# Fitting a helical minibinder to a CHRD domain

How does a pair of helices grip a surface where greasy side chains, charges and exposed backbone lie close together? Covering nonpolar atoms can pay, but every polar group stripped of water needs a new partner. That is the problem posed by our target, a CHRD domain-containing protein from Trinickia.

Target sequence: MQVIRKLSMAVLFSVMATGVAHAEQVVFKANLEPSTEVPPTTSKGSGKVDATLDTSTKLFKWKVSYEGLTGPATAAHFHGPAPVGQNAGPVIPVKVPEAPSGSVSGEQTLTDAQVSDLETAKWYFNVHTAKNKGGEIRGQLMPGH

Starting minibinder, 69 residues: MNYEERAAELKKLKVEIQKIQAEIIEELRKLGKTEETRRAKRIVYSLYSKLMDPVEEELKEVEKKIESQ

Predicted complex (target, then binder):
Amino acid sequence: MQVIRKLSMAVLFSVMATGVAHAEQVVFKANLEPSTEVPPTTSKGSGKVDATLDTSTKLFKWKVSYEGLTGPATAAHFHGPAPVGQNAGPVIPVKVPEAPSGSVSGEQTLTDAQVSDLETAKWYFNVHTAKNKGGEIRGQLMPGH
Amino acid sequence: MNYEERAAELKKLKVEIQKIQAEIIEELRKLGKTEETRRAKRIVYSLYSKLMDPVEEELKEVEKKIESQ
């Protein structure tokens, strides 16, 4: 009896693990560039965002890095919903080092509306400086493998 | 080859690939959350990476050449 129950529980865990396996992590990337800001900037700065979303828990995790800004970063945000070429309000403020180069990681559980906007590529990230108060470098978060 | 012109071409291509990806994902969202659309999204995500990764690699190489001039 005990061995049969342990085997049944192991099969149930395997099925549950397989079921949990179709709860997906979606990978997002953004390249932060001056040319994609609205309006475009003449900065030589660049950066990147690497992020994941667990579609079952709605846990969004990110890593941001940037370099070569015209001055110290003054603010950084995820923004949305907007497609490439349009501006939107901030969704998540991200505290970054107040320097021309820096990196930070973070995480947040998203709402259903935020998950939908993010999964349909309607979020972007940007970094602001004193010289470029509206944003100096920007990139759209694109889902991919 | 004019590396500045090639970099501009690659950046435009990146934007076009991003727009196509966003359009496909929006159409899948309209079909609803089913096993079929979830599987289709995984295929679309993999395809996007396969298209975008070489473009980004070439852009990095072209930008290195610009900086070395």
């Amino acid at each position: 009896m005990q061995v049969i129950r342990k085997l049944s529980m192991a099969v149930l865990f395997s099925v549950m693990a397989t079921g949990v396996a179709h709860a997906e992590q979606v990978v997002f990337k953004a390249n932060l560039e001056p040319s994609t800001e609205v309006p475009p900037t003449t900065s030589k700065g660049s950066g990147k965002v690497d992020a994941t979303l667990d579609t079952s828990t709605k846990l969004f995790k990110w890593k941001v890095s940037y370099e070569g800004l015209t001055g110290p970063a003054t603010a950084a945000h995820f923004h949305g919903p907007a497609p490439v070429g349009q501006n939107a309000g901030p969704v998540i403020p991200v505290k970054v080092p107040e320097a021309p180069s820096g990196s930070v990681s973070g995480e947040q559980t998203l709402t259903d509306a935020q998950v939908s906007d993010l999964e349909t590529a309607k979020w972007y990230f940007n970094v602001h400086t004193a010289k470029n108060k509206g944003g100096e470098i920007r990139g759209q978060l694109m889902p991919g493998h | 080859m004019n590396y500045e012109e090639r970099a501009a071409e690659l950046k435009k291509l990146k934007v076009e690939i991003q727009k196509i990806q966003a359009e496909i994902i929006e159409e899948l969202r309209k079909l609803g959350k089913t096993e079929e659309t979830r599987r289709a999204k995984r295929i679309v995500y993999s395809l996007y990476s396969k298209l975008m990764d070489p473009v980004e690699e070439e852009l990095k190489e072209v930008e290195k050449k610009i900086e070395s001039q």

Every structure and outcome here comes from computation, and none has been checked at the bench. Each trial edits the best design so far, called the template. Target residues are always labelled as such; all others belong to the binder.

## 1. Q21E and E26K

Q: In helix 1, Q21 rests on target M142 and hydrogen-bonds to the backbone of target P143, while E26 grazes target T120 and K122. Should we prioritize Q21E with E26K?

A: No; predicted binding falls sharply, and no reliable pose emerges. Burying a charge beside methionine and proline may be costly, and K26 may repel target K122.

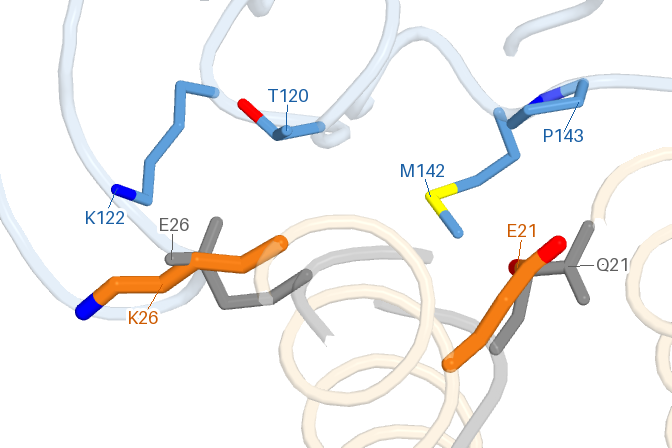
Q21E and E26K, with old side chains gray, new ones orange, and target T120, K122, M142 and P143 blue. In every panel, a dashed line is a polar contact in that particular model; some don't hold up in repeat predictions, and the text doesn't count them.

## 2. K14N and E35V

Q: K14 in helix 1 forms a salt bridge with target E33; E35 in helix 2 has no lasting partner. Claim: K14N with E35V binds about as well as the template. True or false?

A: False; the variant is predicted to bind far worse, and its placement is uncertain. Short, neutral asparagine cannot keep the salt bridge, a plausible cause, although E35V may contribute.

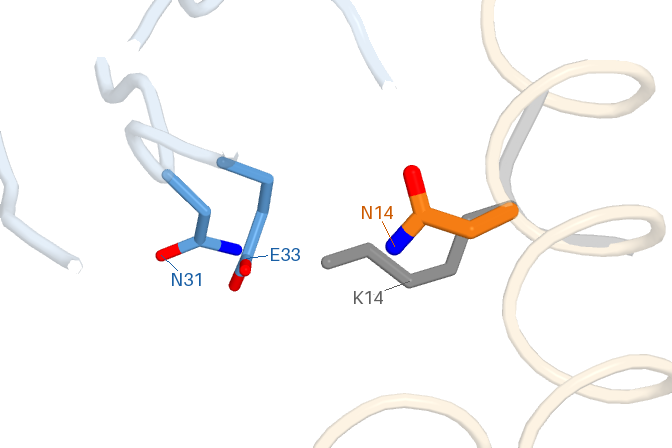
K14N with target N31 and E33.

## 3. I25L and S49H

Q: I25 in helix 1 sits against target T120 and P143, and S49 in helix 2 skims target G144 and H145. Quick check on I25L with S49H: gain, loss, or wash?

A: A large predicted gain, and both edits enter the template. L25 keeps the same partners, while H49 hydrogen-bonds to the backbone of target G144. Elsewhere, V15 meets target V84, Q21 loses its backbone bond, and Y45 leaves target V26. Histidine's longer reach may help, as may leucine's different branching; the trial cannot separate them.

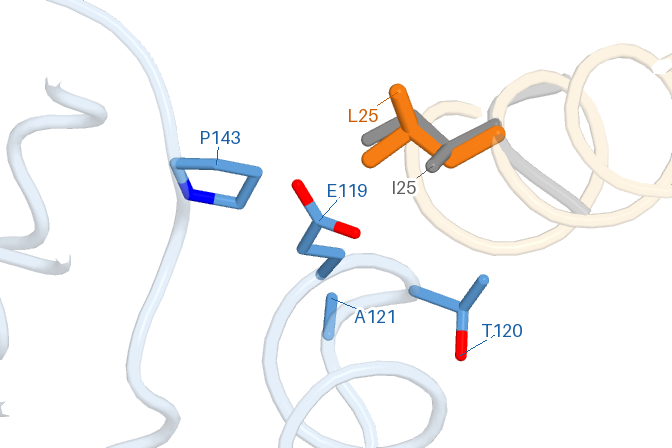
I25L with target T120 and P143, the old binder laid onto the new pose.

## 4. K11R and K41I

Q: K11 in helix 1 brushes target S35, and K41 in helix 2 just reaches target E119. If we make K11R and K41I, does binding suffer?

A: Yes, modelled binding suffers badly, so the template stands. The pose shifts and Y45 regains target V26. R11 still only brushes target S35, and I41 finds no stable partner. Removing a positive charge near target E119 may be the cost, though such faint contacts explain little.

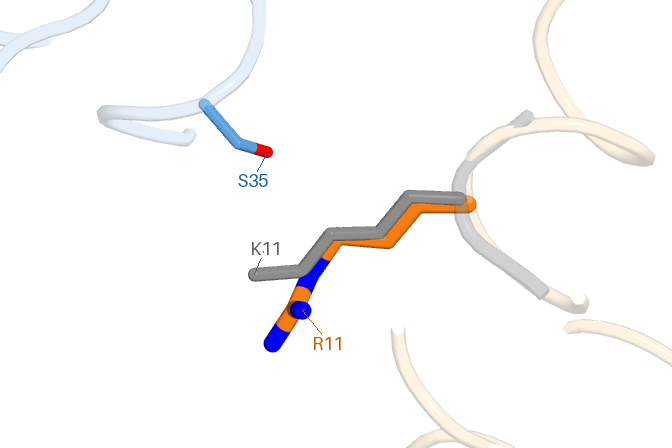
K11R beside target S35.

## 5. K33Y and Y45F

Q: K33, in the loop between the helices, grazes target E119. Y45 in helix 2 lies across target P143, G144 and H145. Does K33Y with Y45F deserve priority?

A: No; expected binding drops steeply. Y33 remains marginal, F45 loses target H145, and H49 gains a hydrogen bond to that residue's backbone. These modest changes do not explain so large a loss.

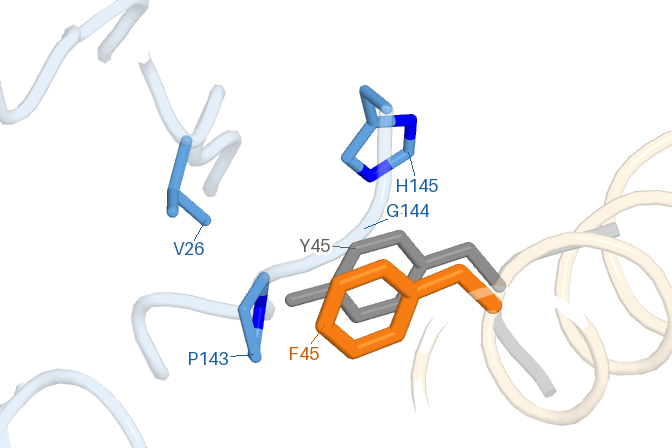
Y45F with target V26, P143, G144 and H145.

## 6. Q21F and L25I

Q: In helix 1, Q21 contacts target M142, and L25 contacts target T120 and P143. True or false: Q21F with L25I leaves binding about equal?

A: False; computed binding is far worse, with no dependable pose. A rigid phenyl ring may be too bulky at position 21, but the return to isoleucine could also undo part of the earlier gain.

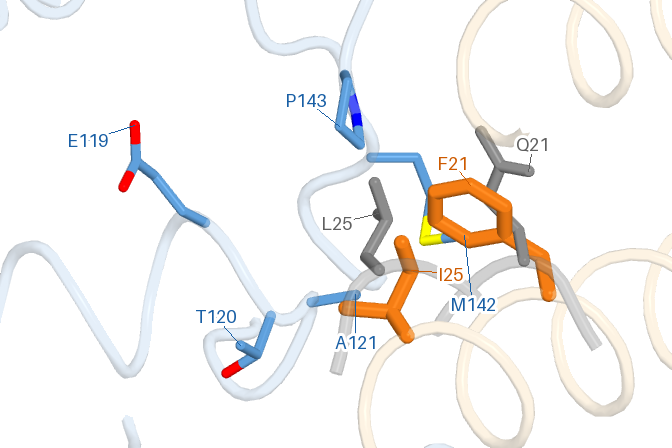
Q21F and L25I with target T120, M142 and P143.

## 7. R29E and Y45F

Q: R29 in helix 1 leans on target T120, and Y45 covers target P143 through H145. Is R29E with Y45F a gain, a loss, or a wash?

A: A large predicted loss. E29 keeps target T120 and hydrogen-bonds to target S116, but sits near the negative target E119. F45 trades target H145 for target V26. Charge repulsion is a reasonable suspect, although Y45F is also present in trial 5.

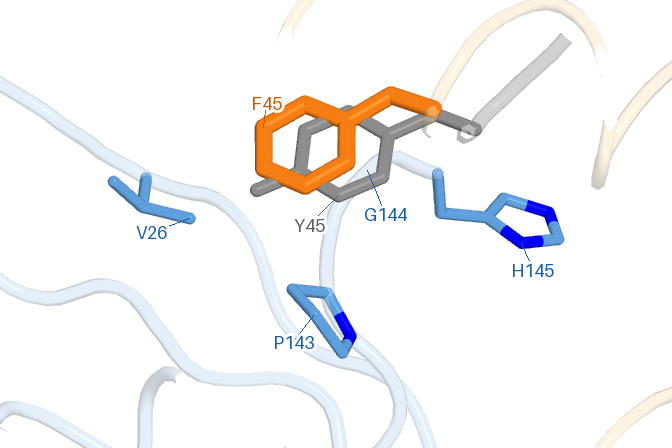
Y45F among target V26, P143, G144 and H145.

## 8. E16M and E27I

Q: Neither E16 nor E27, both in helix 1, holds a steady contact with the target. Would E16M with E27I hurt binding?

A: No, it is predicted to hold steady, and we keep the template. Neither new side chain engages the target, though K19 now meets target V84. These positions probably lie outside the interface.

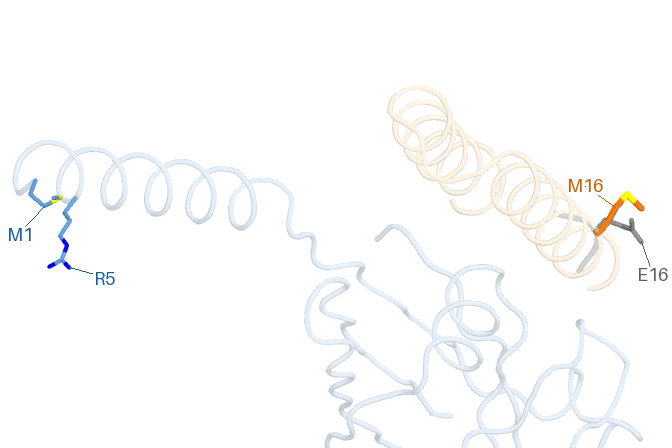
E16M with target M1 and R5.

## 9. E26L and E27F

Q: In the current template, E26 forms a salt bridge with target K122, while neighboring E27 has no partner. Should E26L with E27F move up our queue?

A: No, move it down; predicted binding falls a long way. L26 only grazes target T120 and K122, and F27 stays unengaged. New contacts from K19 to target V84 and R29 to target S116 do not compensate. Since position 27 tolerates isoleucine in trial 8, the lost salt bridge is the likelier cause.

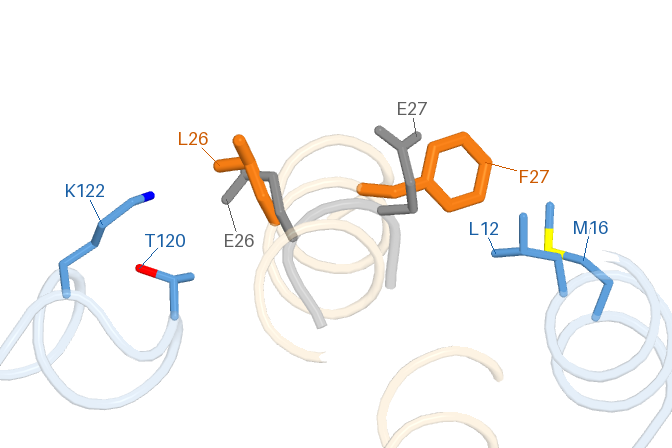
E26L and E27F with target L12, M16, T120 and K122.

## 10. L25G and R38E

Q: L25 nestles against target T120 and P143, and R38 in helix 2 lies against target E24. Claim: L25G with R38E matches the template. True or false?

A: False; modelled binding is much weaker, and no convincing pose appears. Glycine removes the packing side chain and tends to destabilize helices, while E38 would face another acid. Either could be enough.

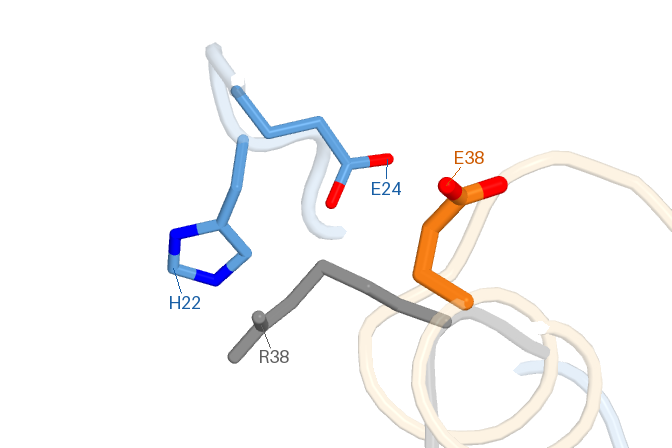
R38E with target H22 and E24, the variant laid onto the template's pose.

## 11. E23W and A40W

Q: E23 in helix 1 and A40 in helix 2 make no persistent target contact. Quick check on E23W with A40W: gain, loss, or wash?

A: A predicted wash, so neither is kept. K19 picks up target V84, but neither tryptophan settles on the target. Large rings presumably add little without a surface to cover.

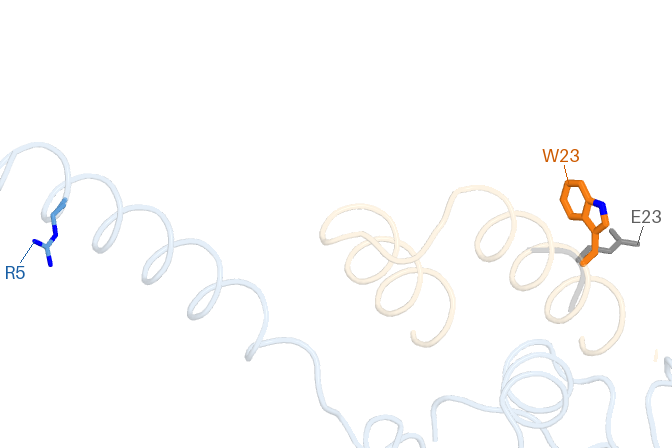
E23W with target R5.

## 12. Q21L and K41R

Q: Q21 rests on target M142, and K41 lightly touches target E119. If we make Q21L and K41R, does binding suffer?

A: No, predicted binding improves, and both edits join the template. In a shifted pose, L21 covers target M142 and P143, and R41 forms a salt bridge with target E119. Leucine plausibly suits the nonpolar patch while arginine reaches the acid better, but neither edit is tested alone.

Y45 also gains a hydrogen bond to the backbone of target E119, and Y48 reaches target P143. In exchange, V15, L25 and Y45 lose target V84, P143 and G144 respectively, and R29 nears the like charge of target K122.

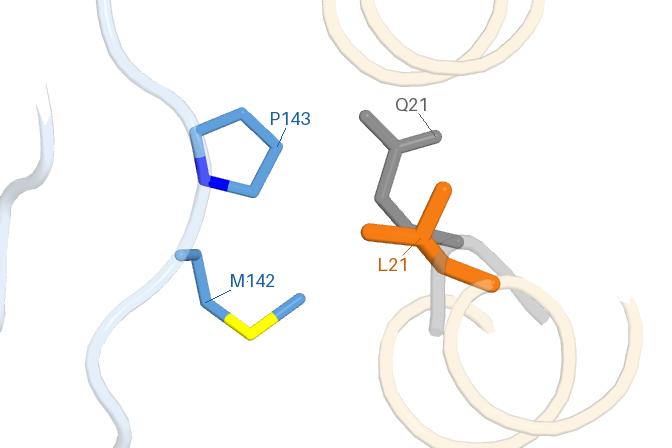
Q21L with target M142 and P143.

## 13. E35V and D53Q

Q: In helix 2, E35 has no regular partner, while D53 touches and hydrogen-bonds to target H145. Is E35V with D53Q worth prioritizing?

A: No; computed binding falls. Neither new residue holds on to the target. Losing the bond to target H145 is the likely reason, since glutamine changes both reach and charge, though E35V cannot be cleared.

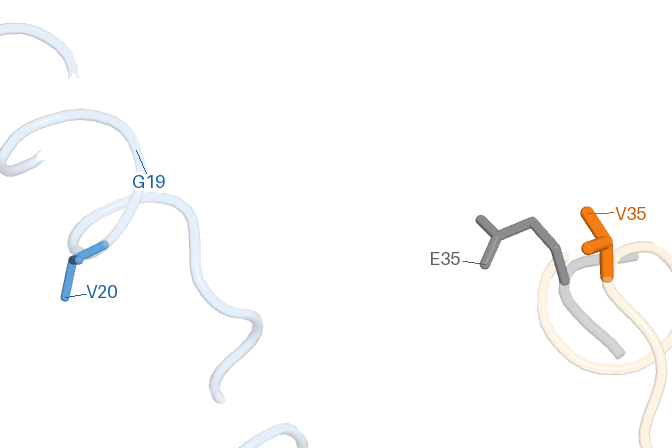
E35V with target G19 and V20.

## 14. L25K and K33Y

Q: L25 now presses on target T120, and the loop's K33 skims target D112. True or false: L25K with K33Y binds about as well as the template?

A: False; it is expected to bind far worse and has no well-defined pose. Lysine probably brings a charge into a spot suited to nonpolar packing, but K33Y, also present in trial 5, may share the blame.

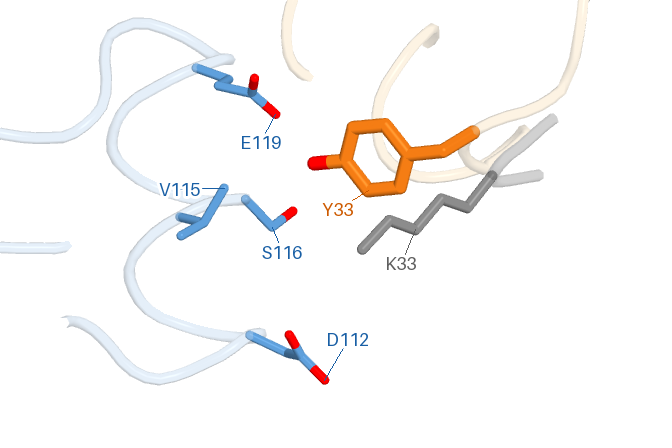
K33Y with target D112, S116 and E119, the variant laid onto the template's pose.

## 15. Y45F and Y48R

Q: Y45 contacts target V26 and P143 and bonds to the backbone of target E119. One turn along helix 2, Y48 covers target M142 and P143. Y45F with Y48R: gain, loss, or wash?

A: A heavy predicted loss, with no trustworthy pose. Arginine may be a poor cover for the nonpolar patch. F45 also lacks the hydrogen-bonding hydroxyl, though this pair cannot tell us whether that matters.

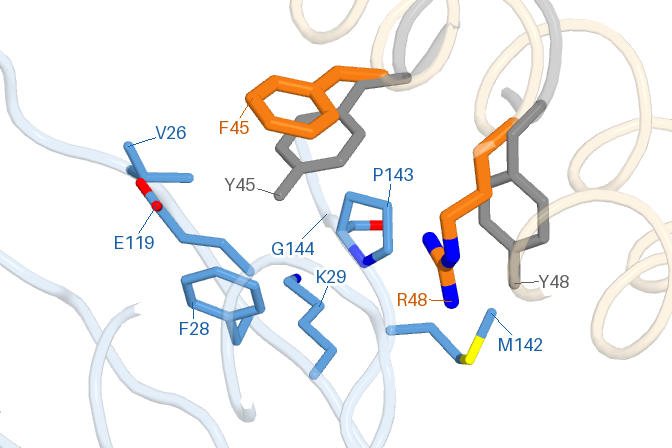
Y45F and Y48R with target V26, E119, M142 and P143, the variant laid onto the template's pose.

## 16. R29H and Y45V

Q: R29 touches target T120 close to the positive target K122, and Y45 engages target V26, E119 and P143. Would binding suffer with R29H and Y45V?

A: No, modelled binding stays about level, and the template is unchanged. The pose shifts: H29 keeps target T120 and hydrogen-bonds to target S116, while V45 retains only target P143. K33 takes over the salt bridge to target E119, whose backbone R41 now bonds. L25 moves from target T120 to target P143, which Y48 leaves. The new contacts and eased repulsion may offset the missing tyrosine.

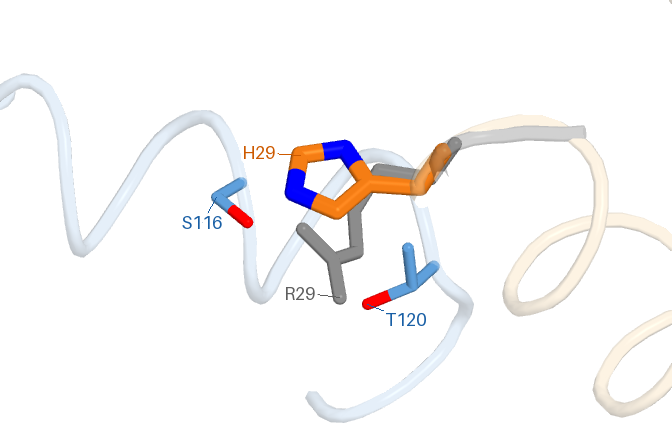
R29H with target S116 and T120, the old binder laid onto the new pose.

## 17. R38M and Y48E

Q: R38 forms a salt bridge with target E24, and Y48 lies over target M142 and P143. Should we prioritize R38M with Y48E?

A: No; predicted binding declines. M38 loses the target, and E48 keeps only target M142. As the pose shifts, L21 loses target P143 and Y45 its backbone bond, although the packing given up in trial 12 returns. The missing salt bridge and the charge on a nonpolar patch may both contribute.

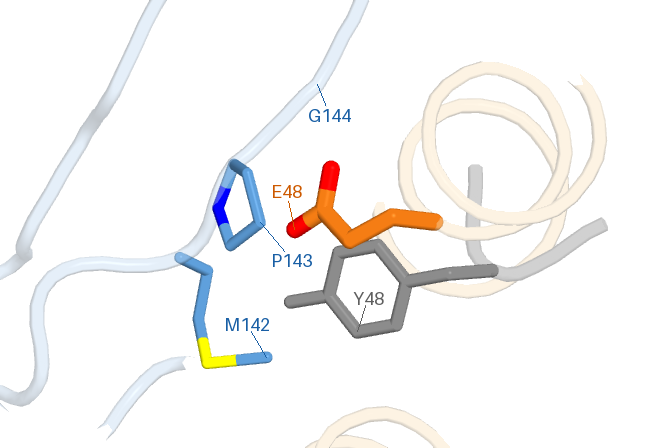
Y48E with target M142, P143 and G144.

## What this target wants

The best design is the template from trial 12, carrying Q21L, I25L, K41R and S49H. It is predicted to bind far better than the start, with a confidently modelled interface.

Final sequence: MNYEERAAELKKLKVEIQKILAEILEELRKLGKTEETRRARRIVYSLYHKLMDPVEEELKEVEKKIESQ

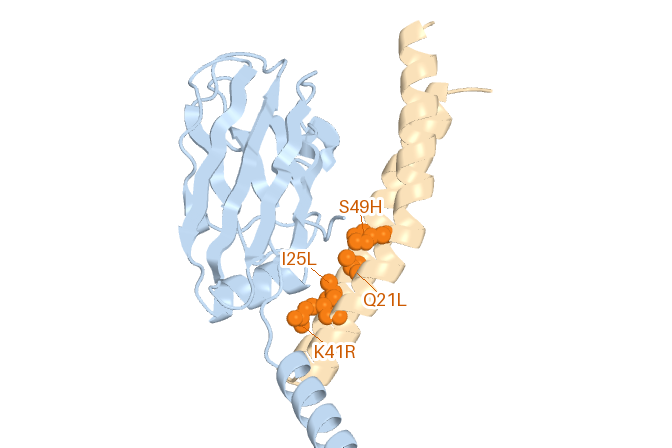
The final complex, with the target pale blue, the binder pale orange, and side chains that differ from the start as orange spheres.

The predictions favor a nonpolar center: L21 and Y48 over target M142 and P143, flanked by Q18, with L25 against target T120. Around it they favor complementary charges, with E26 facing target K122, R41 facing target E119, and R38 and R42 facing target E24. Along target P143 to H145, they favor hydrogen-bonding side chains, here H49 and D53. Y45 adds packing and a backbone bond, yet valine is tolerated there alongside R29H, while every pair containing Y45F fares badly.

Because the edits come in pairs, rules for single positions remain inferences. The predictions give no reason to add hydrophobic bulk away from the interface. They argue against charge at 21, 25 or 48, a bulky ring at 21, glycine at 25, an acid at 29, and giving up the polar partners around the rim.